Mutating a nanobody against a bacterial monooxygenase

The target is an antibiotic biosynthesis monooxygenase from an Acetobacteraceae bacterium, or possibly one domain of it: MKQLKSRESLSMSETKIFITATITVEPKMFASLEPVLRDCADLSQKEAACLRYEVGADVQKVGRFVLSEIWENEAGFKAHLATAHFKKLGETLKKLSGVLDVIQTTPFSTMP

The starting binder is a nanobody: EVQLVESGGGLVQAGGSLRLSCVASGIGVDLDFMAWYRQPPGNERDWVATIIAGFGFYADSVKGRFTVSRDNAKNTLYLQMNSLEPEDTATYYCWDRFKRIWGQGTLVTVSS

Folding the sequences together gives this model.
Amino acid sequence: MKQLKSRESLSMSETKIFITATITVEPKMFASLEPVLRDCADLSQKEAACLRYEVGADVQKVGRFVLSEIWENEAGFKAHLATAHFKKLGETLKKLSGVLDVIQTTPFSTMP
Amino acid sequence: EVQLVESGGGLVQAGGSLRLSCVASGIGVDLDFMAWYRQPPGNERDWVATIIAGFGFYADSVKGRFTVSRDNAKNTLYLQMNSLEPEDTATYYCWDRFKRIWGQGTLVTVSS
């Protein structure tokens, strides 16, 4: 009975938030960014609403990083943006003239 | 229901400045995850700037000339545009990245 809950009955605030983000800095700024980014990732993974937080360095573009994130809901992602570790990353990117680009996606996979 | 209304566009000579406003209204408005896009005549809509939790990030073509900011008390997102060039001529849109809602746009024309 409850297993037939329609996806249409879920509000956007209750839907998981899927994020693909990129961070780009000048290659010479890698050493300055990397420890801050590692710390942000470690702390983000401990947030109650964080379902995934993975960071990879682009093998073909030095200074570019790709982030794959899943948050439990909109409120969880908003709480993440308010954390000290996210704000430190933002301040570091501003100082390094880095760019954060964030894309929210809707996953293609569906359950049969 | 969220609505976004841009204003502040107009005709300006090259080298001039304009400040665009995007007033957000409705329940659930949040200025922490917003963007500015522009659509030059006959072209696709291009990213200009993003604001994430008060941090601004910019396309290379506008970096150093444009500043995104917000006033939460007025539910208003701003784009300060300095040192305008004819290539900045476009309709400018604000975009709420959580709600996936566009504003109606405001036209900026930069004459040489």
């Amino acid at each position: 009975m409850k297993q037939l809950k329609s996806r249409e009955s879920l509000s956007m605030s209750e839907t998981k938030i899927f994020i693909t983000a990129t961070i780009t800095v000048e290659p010479k700024m890698f050493a300055s960014l990397e420890p801050v980014l590692r710390d942000c990732a470690d702390l983000s993974q401990k947030e109650a609403a964080c379902l995934r937080y993975e960071v990879g360095a682009d093998v073909q573009k030095v200074g570019r990083f790709v982030l794959s994130e899943i948050w439990e809901n909109e409120a969880g992602f908003k709480a993440h943006l308010a954390t000290a570790h996210f704000k430190k990353l933002g301040e570091t990117l501003k100082k390094l003239s880095g760019v954060l680009d964030v894309i929210q996606t809707t996953p293609f996979s569906t359950m049969p | 229901e969220v609505q976004l209304v841009e204003s502040g566009g107009g005709l300006v000579q090259a080298g001039g400045s304009l400040r665009l406003s995007c007033v957000a209204s409705g329940i659930g408005v949040d200025l922490d995850f917003m963007a500015w896009y522009r659509q030059p005549p006959g072209n696709e809509r291009d990213w200009v700037a993003t604001i994430i939790a008060g941090f601004g990030f910019y396309a290379d073509s506008v970096k150093g000339r444009f500043t995104v900011s917000r006033d939460n008390a007025k539910n208003t997102l701003y784009l300060q545009m300095n040192s305008l060039e004819p290539e900045d001529t476009a309709t400018y849109y604000c975009w709420d990245r959580f709600k996936r809602i566009w504003g109606q746009g405001t036209l900026v024309t930069v004459s040489s």

The site spans helices and strands of the target. Helical F77, L81, F86 and L93 join strand residues V99, L100 and V102 in a hydrophobic surface, bordered by charged E74, K78, K87 and E91. The binder covers it with F33 in CDR1, I52, A53, F55 and F57 in CDR2, and R97 and F98 in CDR3. Binder D30 and K99 form salt bridges with target K78 and E74, respectively. Numbering is sequential along each chain and follows no antibody scheme.

Every structure and binding effect described here is predicted by computation, not measured. Each mutant is built from and compared with the best design so far, called the reference.

The first mutant, R97N, is expected to be a much stronger binder. The arginine lay against target V102 and hydrogen bonded to its backbone, whereas the asparagine makes a backbone hydrogen bond with target Q104. A long, charged side chain may be a poor fit beside this hydrophobic strand residue. The mutant becomes the reference.

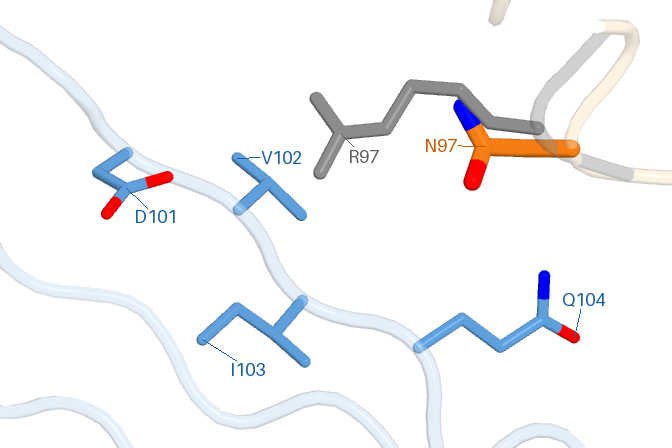
R97N beside target V102 and Q104, with the old side chain in gray, the new one in orange and target residues in blue. Throughout, dashed lines are the polar contacts of just the one model drawn; the description keeps to bonds found in a majority of the models.

R100K, in CDR3, ranks worse. Arginine rests on target M12, but lysine only grazes target Q104, and the bond from binder N97 to Q104 disappears. Keeping the positive charge is evidently not enough to preserve the local arrangement.

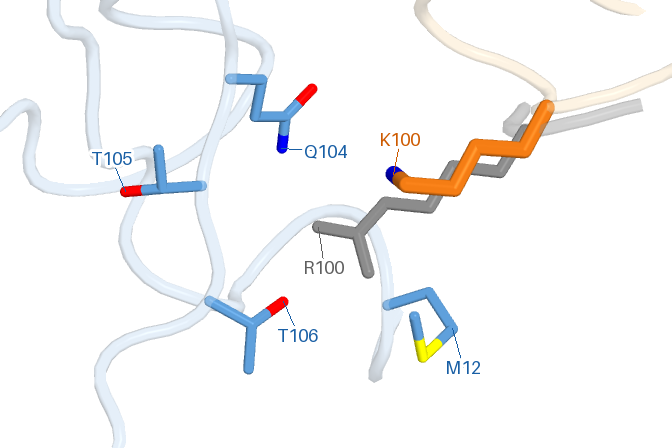
R100K with target M12, Q104, T105 and T106.

Combining F33S and I52M gives a mutant that ranks far worse and cannot be placed reliably on the target. In the reference, F33 meets target F77 and V102, while I52 meets L81, F86 and V102. Serine removes a ring and methionine replaces a branched chain with a flexible one. Either could loosen the hydrophobic center.

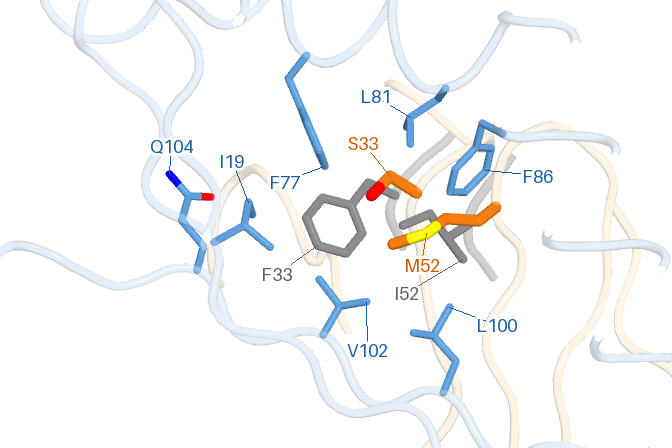
F33S and I52M among target F77, L81, F86 and V102.

With G28E and D32N, the ranking is essentially unchanged. Binder G28 only brushed target K78, and the glutamate finds no lasting partner despite its complementary charge. Position 32 skims target L81 as either residue. Both CDR1 positions appear peripheral, and neither mutation is kept.

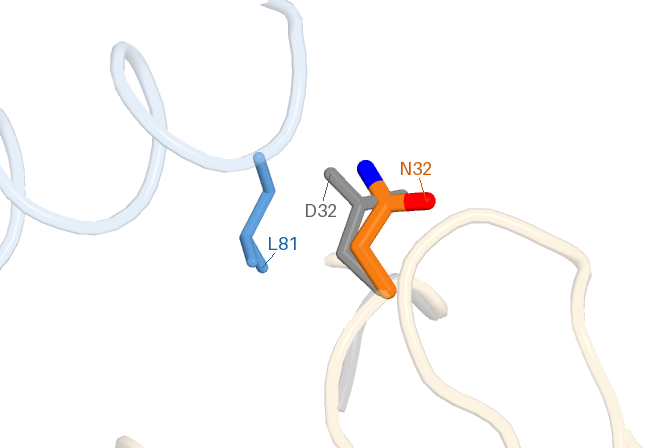
D32N next to target L81.

The pair F55N and K99R is expected to bind much more weakly, and no dependable pose emerges. Binder F55 lay across target K87, G90 and E91, where the glycine leaves room for a flat ring that asparagine cannot replace. Arginine could in principle keep the salt bridge from position 99 to target E74. The lost ring is thus the likelier cause, though the mutations are not separated.

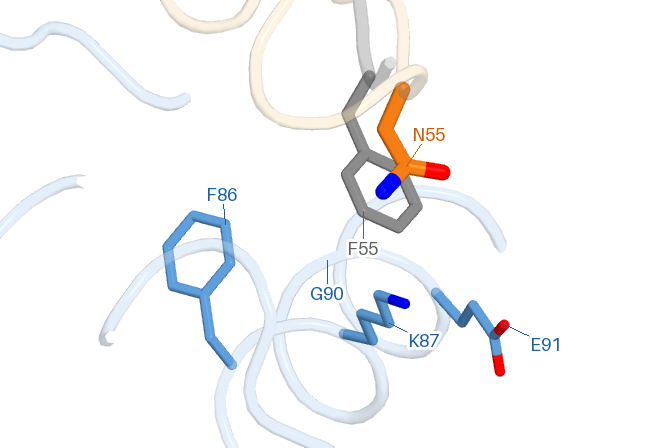
F55N against target F86, K87, G90 and E91.

I52L ranks level with the reference. Leucine keeps the contacts with target L81 and F86 but loses V102. Nearby, binder F55 gains target F86, and F57 loses target V99. The patch seems to accommodate either branched hydrophobic residue, and isoleucine stays.

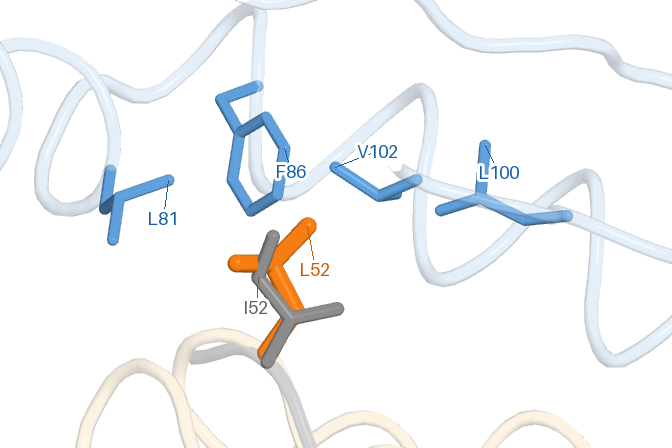
I52L with target L81, F86, L100 and V102.

F33H, on its own, is predicted to be a far weaker binder. Histidine still reaches target V102 but no longer F77, and binder N97 loses its bond to target Q104. A smaller, more polar ring is probably a poor partner for these nonpolar residues. Because this mutation stands alone, it shows that position 33 matters in its own right.

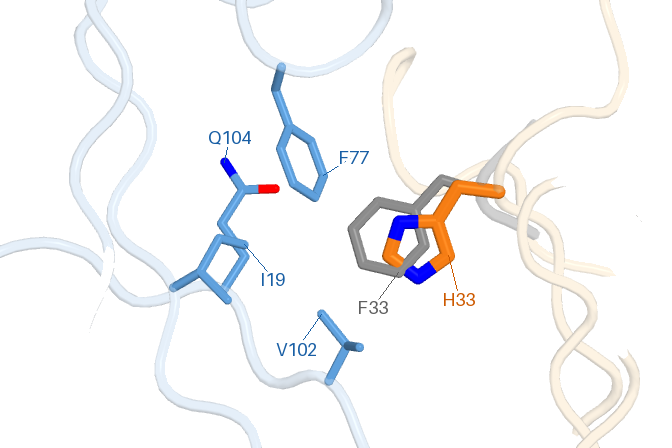
F33H among target I19, F77, V102 and Q104.

Together, I52S and R100A rank far worse, leaving the binding pose uncertain. Serine puts a small polar group where isoleucine met target L81, F86 and V102, and alanine removes the long chain that rested on target M12. This mutant alone cannot apportion the loss.

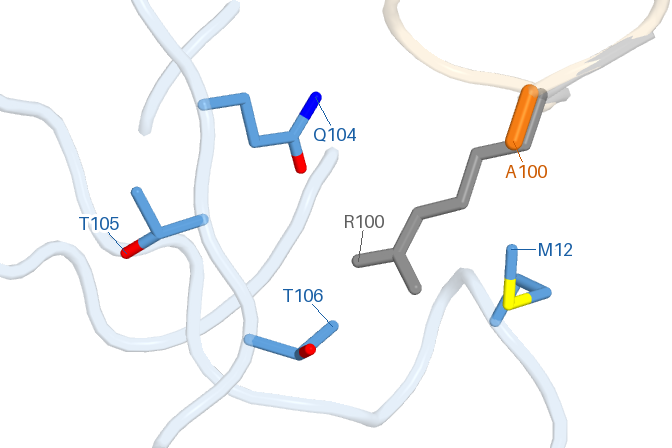
R100A, laid onto the earlier design's pose, near target M12 and Q104.

R100S leaves the ranking about where it was. Serine has no persistent target contact, and binder N97 trades its backbone bond to target Q104 for another hydrogen bond to the same residue. The M12 contact therefore seems dispensable here, which points toward I52S in the previous mutant. It also suggests that R100K suffered from something else, perhaps the lost link to Q104. Arginine is retained.

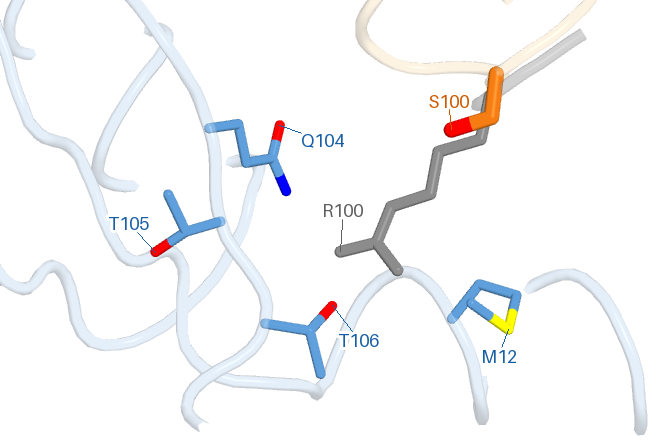
R100S with target M12, Q104, T105 and T106.

A much weaker binder is predicted for F33I with R100K, and the model settles on no clear pose. Isoleucine is hydrophobic, but may lack the reach of phenylalanine across target F77 and V102. The lysine was already unfavorable alone, so the share due to F33I is unknown.

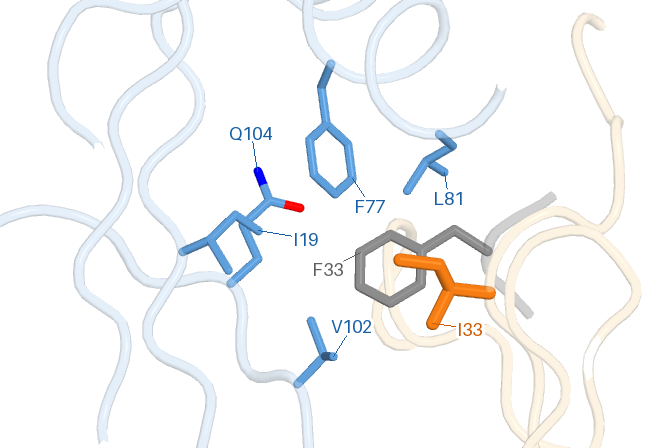
F33I among target I19, F77, L81 and V102.

The mutant carrying F57V and F98T also ranks far worse, with no trustworthy placement. Binder F57 covered target L93, V99 and L100, and F98 lay against target E74, F77 and K78. The smaller replacements probably leave nonpolar surface uncovered on both flanks of the site.

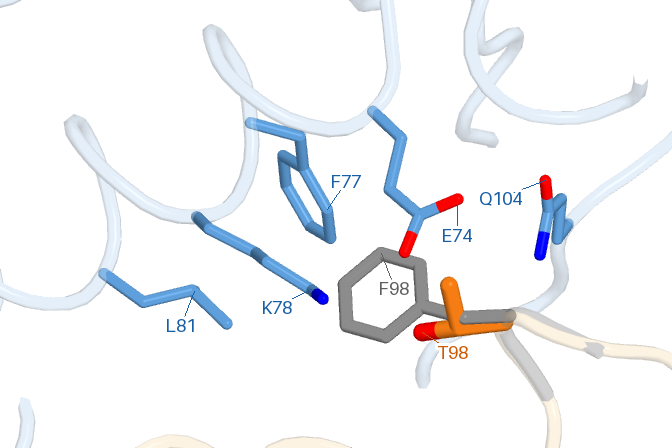
F98T, laid onto the earlier design's pose, beside target E74, F77 and K78.

D32E together with N97F is expected to be a stronger binder. Glutamate skims target L81 just as aspartate did, and phenylalanine keeps the backbone hydrogen bond to target Q104, which needs no polar side chain. In this design, binder R100 also hydrogen bonds to Q104. The contacts at the mutated positions do not explain the gain, and neither mutation can be credited alone. Both pass into the new reference.

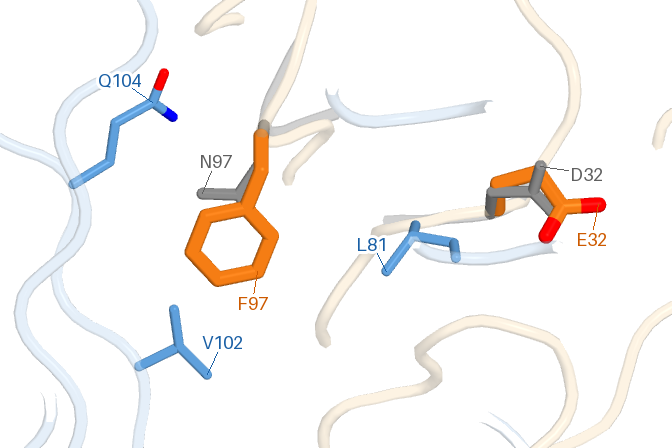
D32E and N97F with target L81, V102 and Q104.

F97N with R100K ranks worse than this new reference. The restored asparagine only grazes target Q104, and the lysine touches target M12 without bonding to Q104. As in the earlier R100K mutant, lysine at position 100 coincides with a lost bond at position 97.

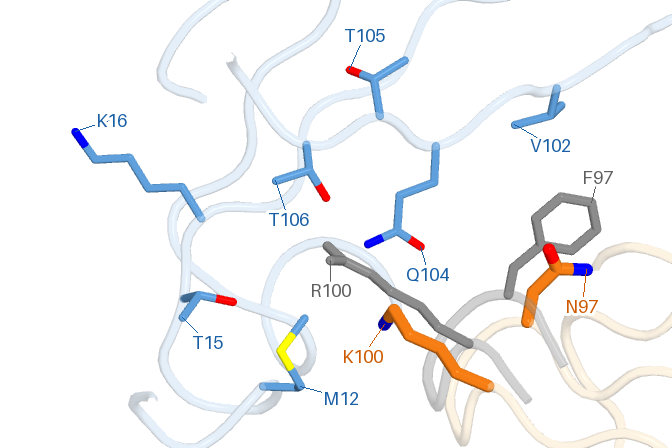
F97N and R100K near target M12, V102 and Q104.

Pairing F97L with R100Q gives a far lower ranking. Leucine preserves the backbone bond to target Q104, while glutamine loses both the M12 contact and arginine's bond to Q104. Binder I52 gains contacts with target L100 and V102, but these do not compensate. The backbone bond at position 97 is apparently insufficient by itself, although either mutation could be responsible.

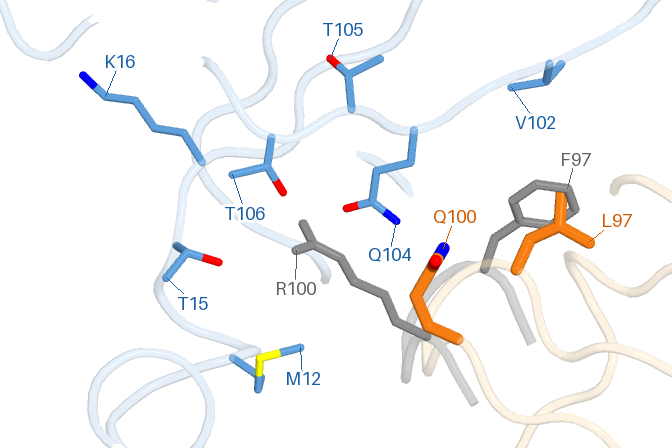
F97L and R100Q near target M12, V102 and Q104.

F98G is expected to be a weaker binder. The ring lay against target F77 and alongside E74 and K78, whereas glycine makes only glancing contact with target M12 and E74. Lost packing is the simplest explanation, and a more flexible CDR3 may contribute.

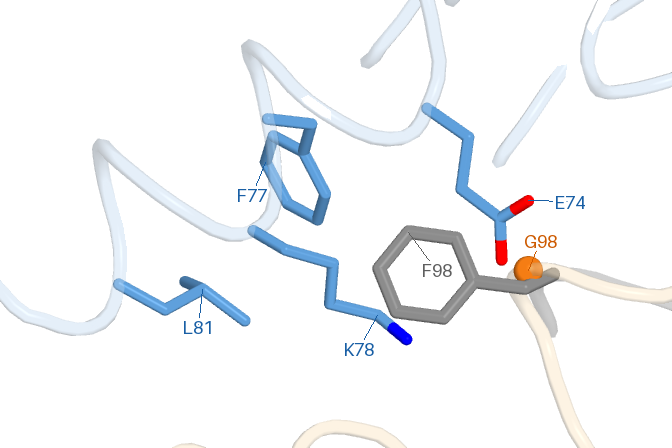
F98G with target E74, F77, K78 and L81.

F55Y and F57L in combination rank far worse. Tyrosine leaves target K87, G90 and E91 for L100, while leucine gives up target L93 and V99 and lies along L100, D101 and V102. Binder F97 and R100 both lose their bonds to target Q104. Two seemingly conservative mutations thus appear to shift CDR2 from the helix toward the strand, with effects that reach CDR3.

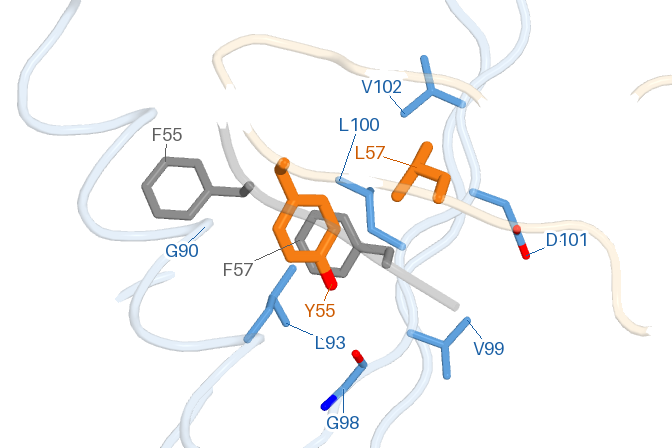
F55Y and F57L among target G90, L93, V99, L100, D101 and V102.

The best design overall is the reference produced by D32E and N97F. It differs from the start by D32E and R97F and is expected to be a much stronger binder, with a confidently predicted interface: EVQLVESGGGLVQAGGSLRLSCVASGIGVDLEFMAWYRQPPGNERDWVATIIAGFGFYADSVKGRFTVSRDNAKNTLYLQMNSLEPEDTATYYCWDFFKRIWGQGTLVTVSS

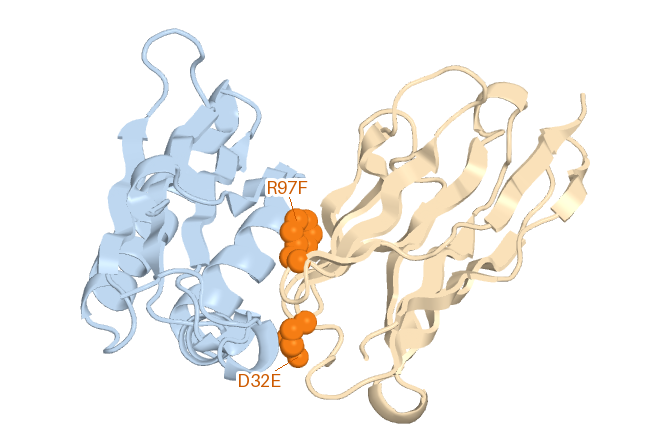
The final complex, with the target in pale blue, the binder in pale orange and side chains that differ from the start as orange spheres.

For this target, the predictions favor a broad hydrophobic face rich in phenylalanine. The best-supported rings are binder F33, against target I19, F77 and V102, and F98, against target E74, F77 and K78. Binder F55 over target G90 and F57 over target L93, V99 and L100 also appear important, though they were changed only in pairs. Position 52 suits isoleucine or leucine, which joins A53 against target L81 and F86.

At the edge, the best design keeps salt bridges from binder D30 to target K78 and from K99 to E74, neither tested alone. The predictions favor phenylalanine or asparagine over arginine at position 97, along with hydrogen bonding from CDR3 to target Q104. Position 100 accepts arginine or, alongside N97, serine. They disfavor lysine at that position, small or polar replacements in the hydrophobic face, and mutations that pull CDR2 off its helix.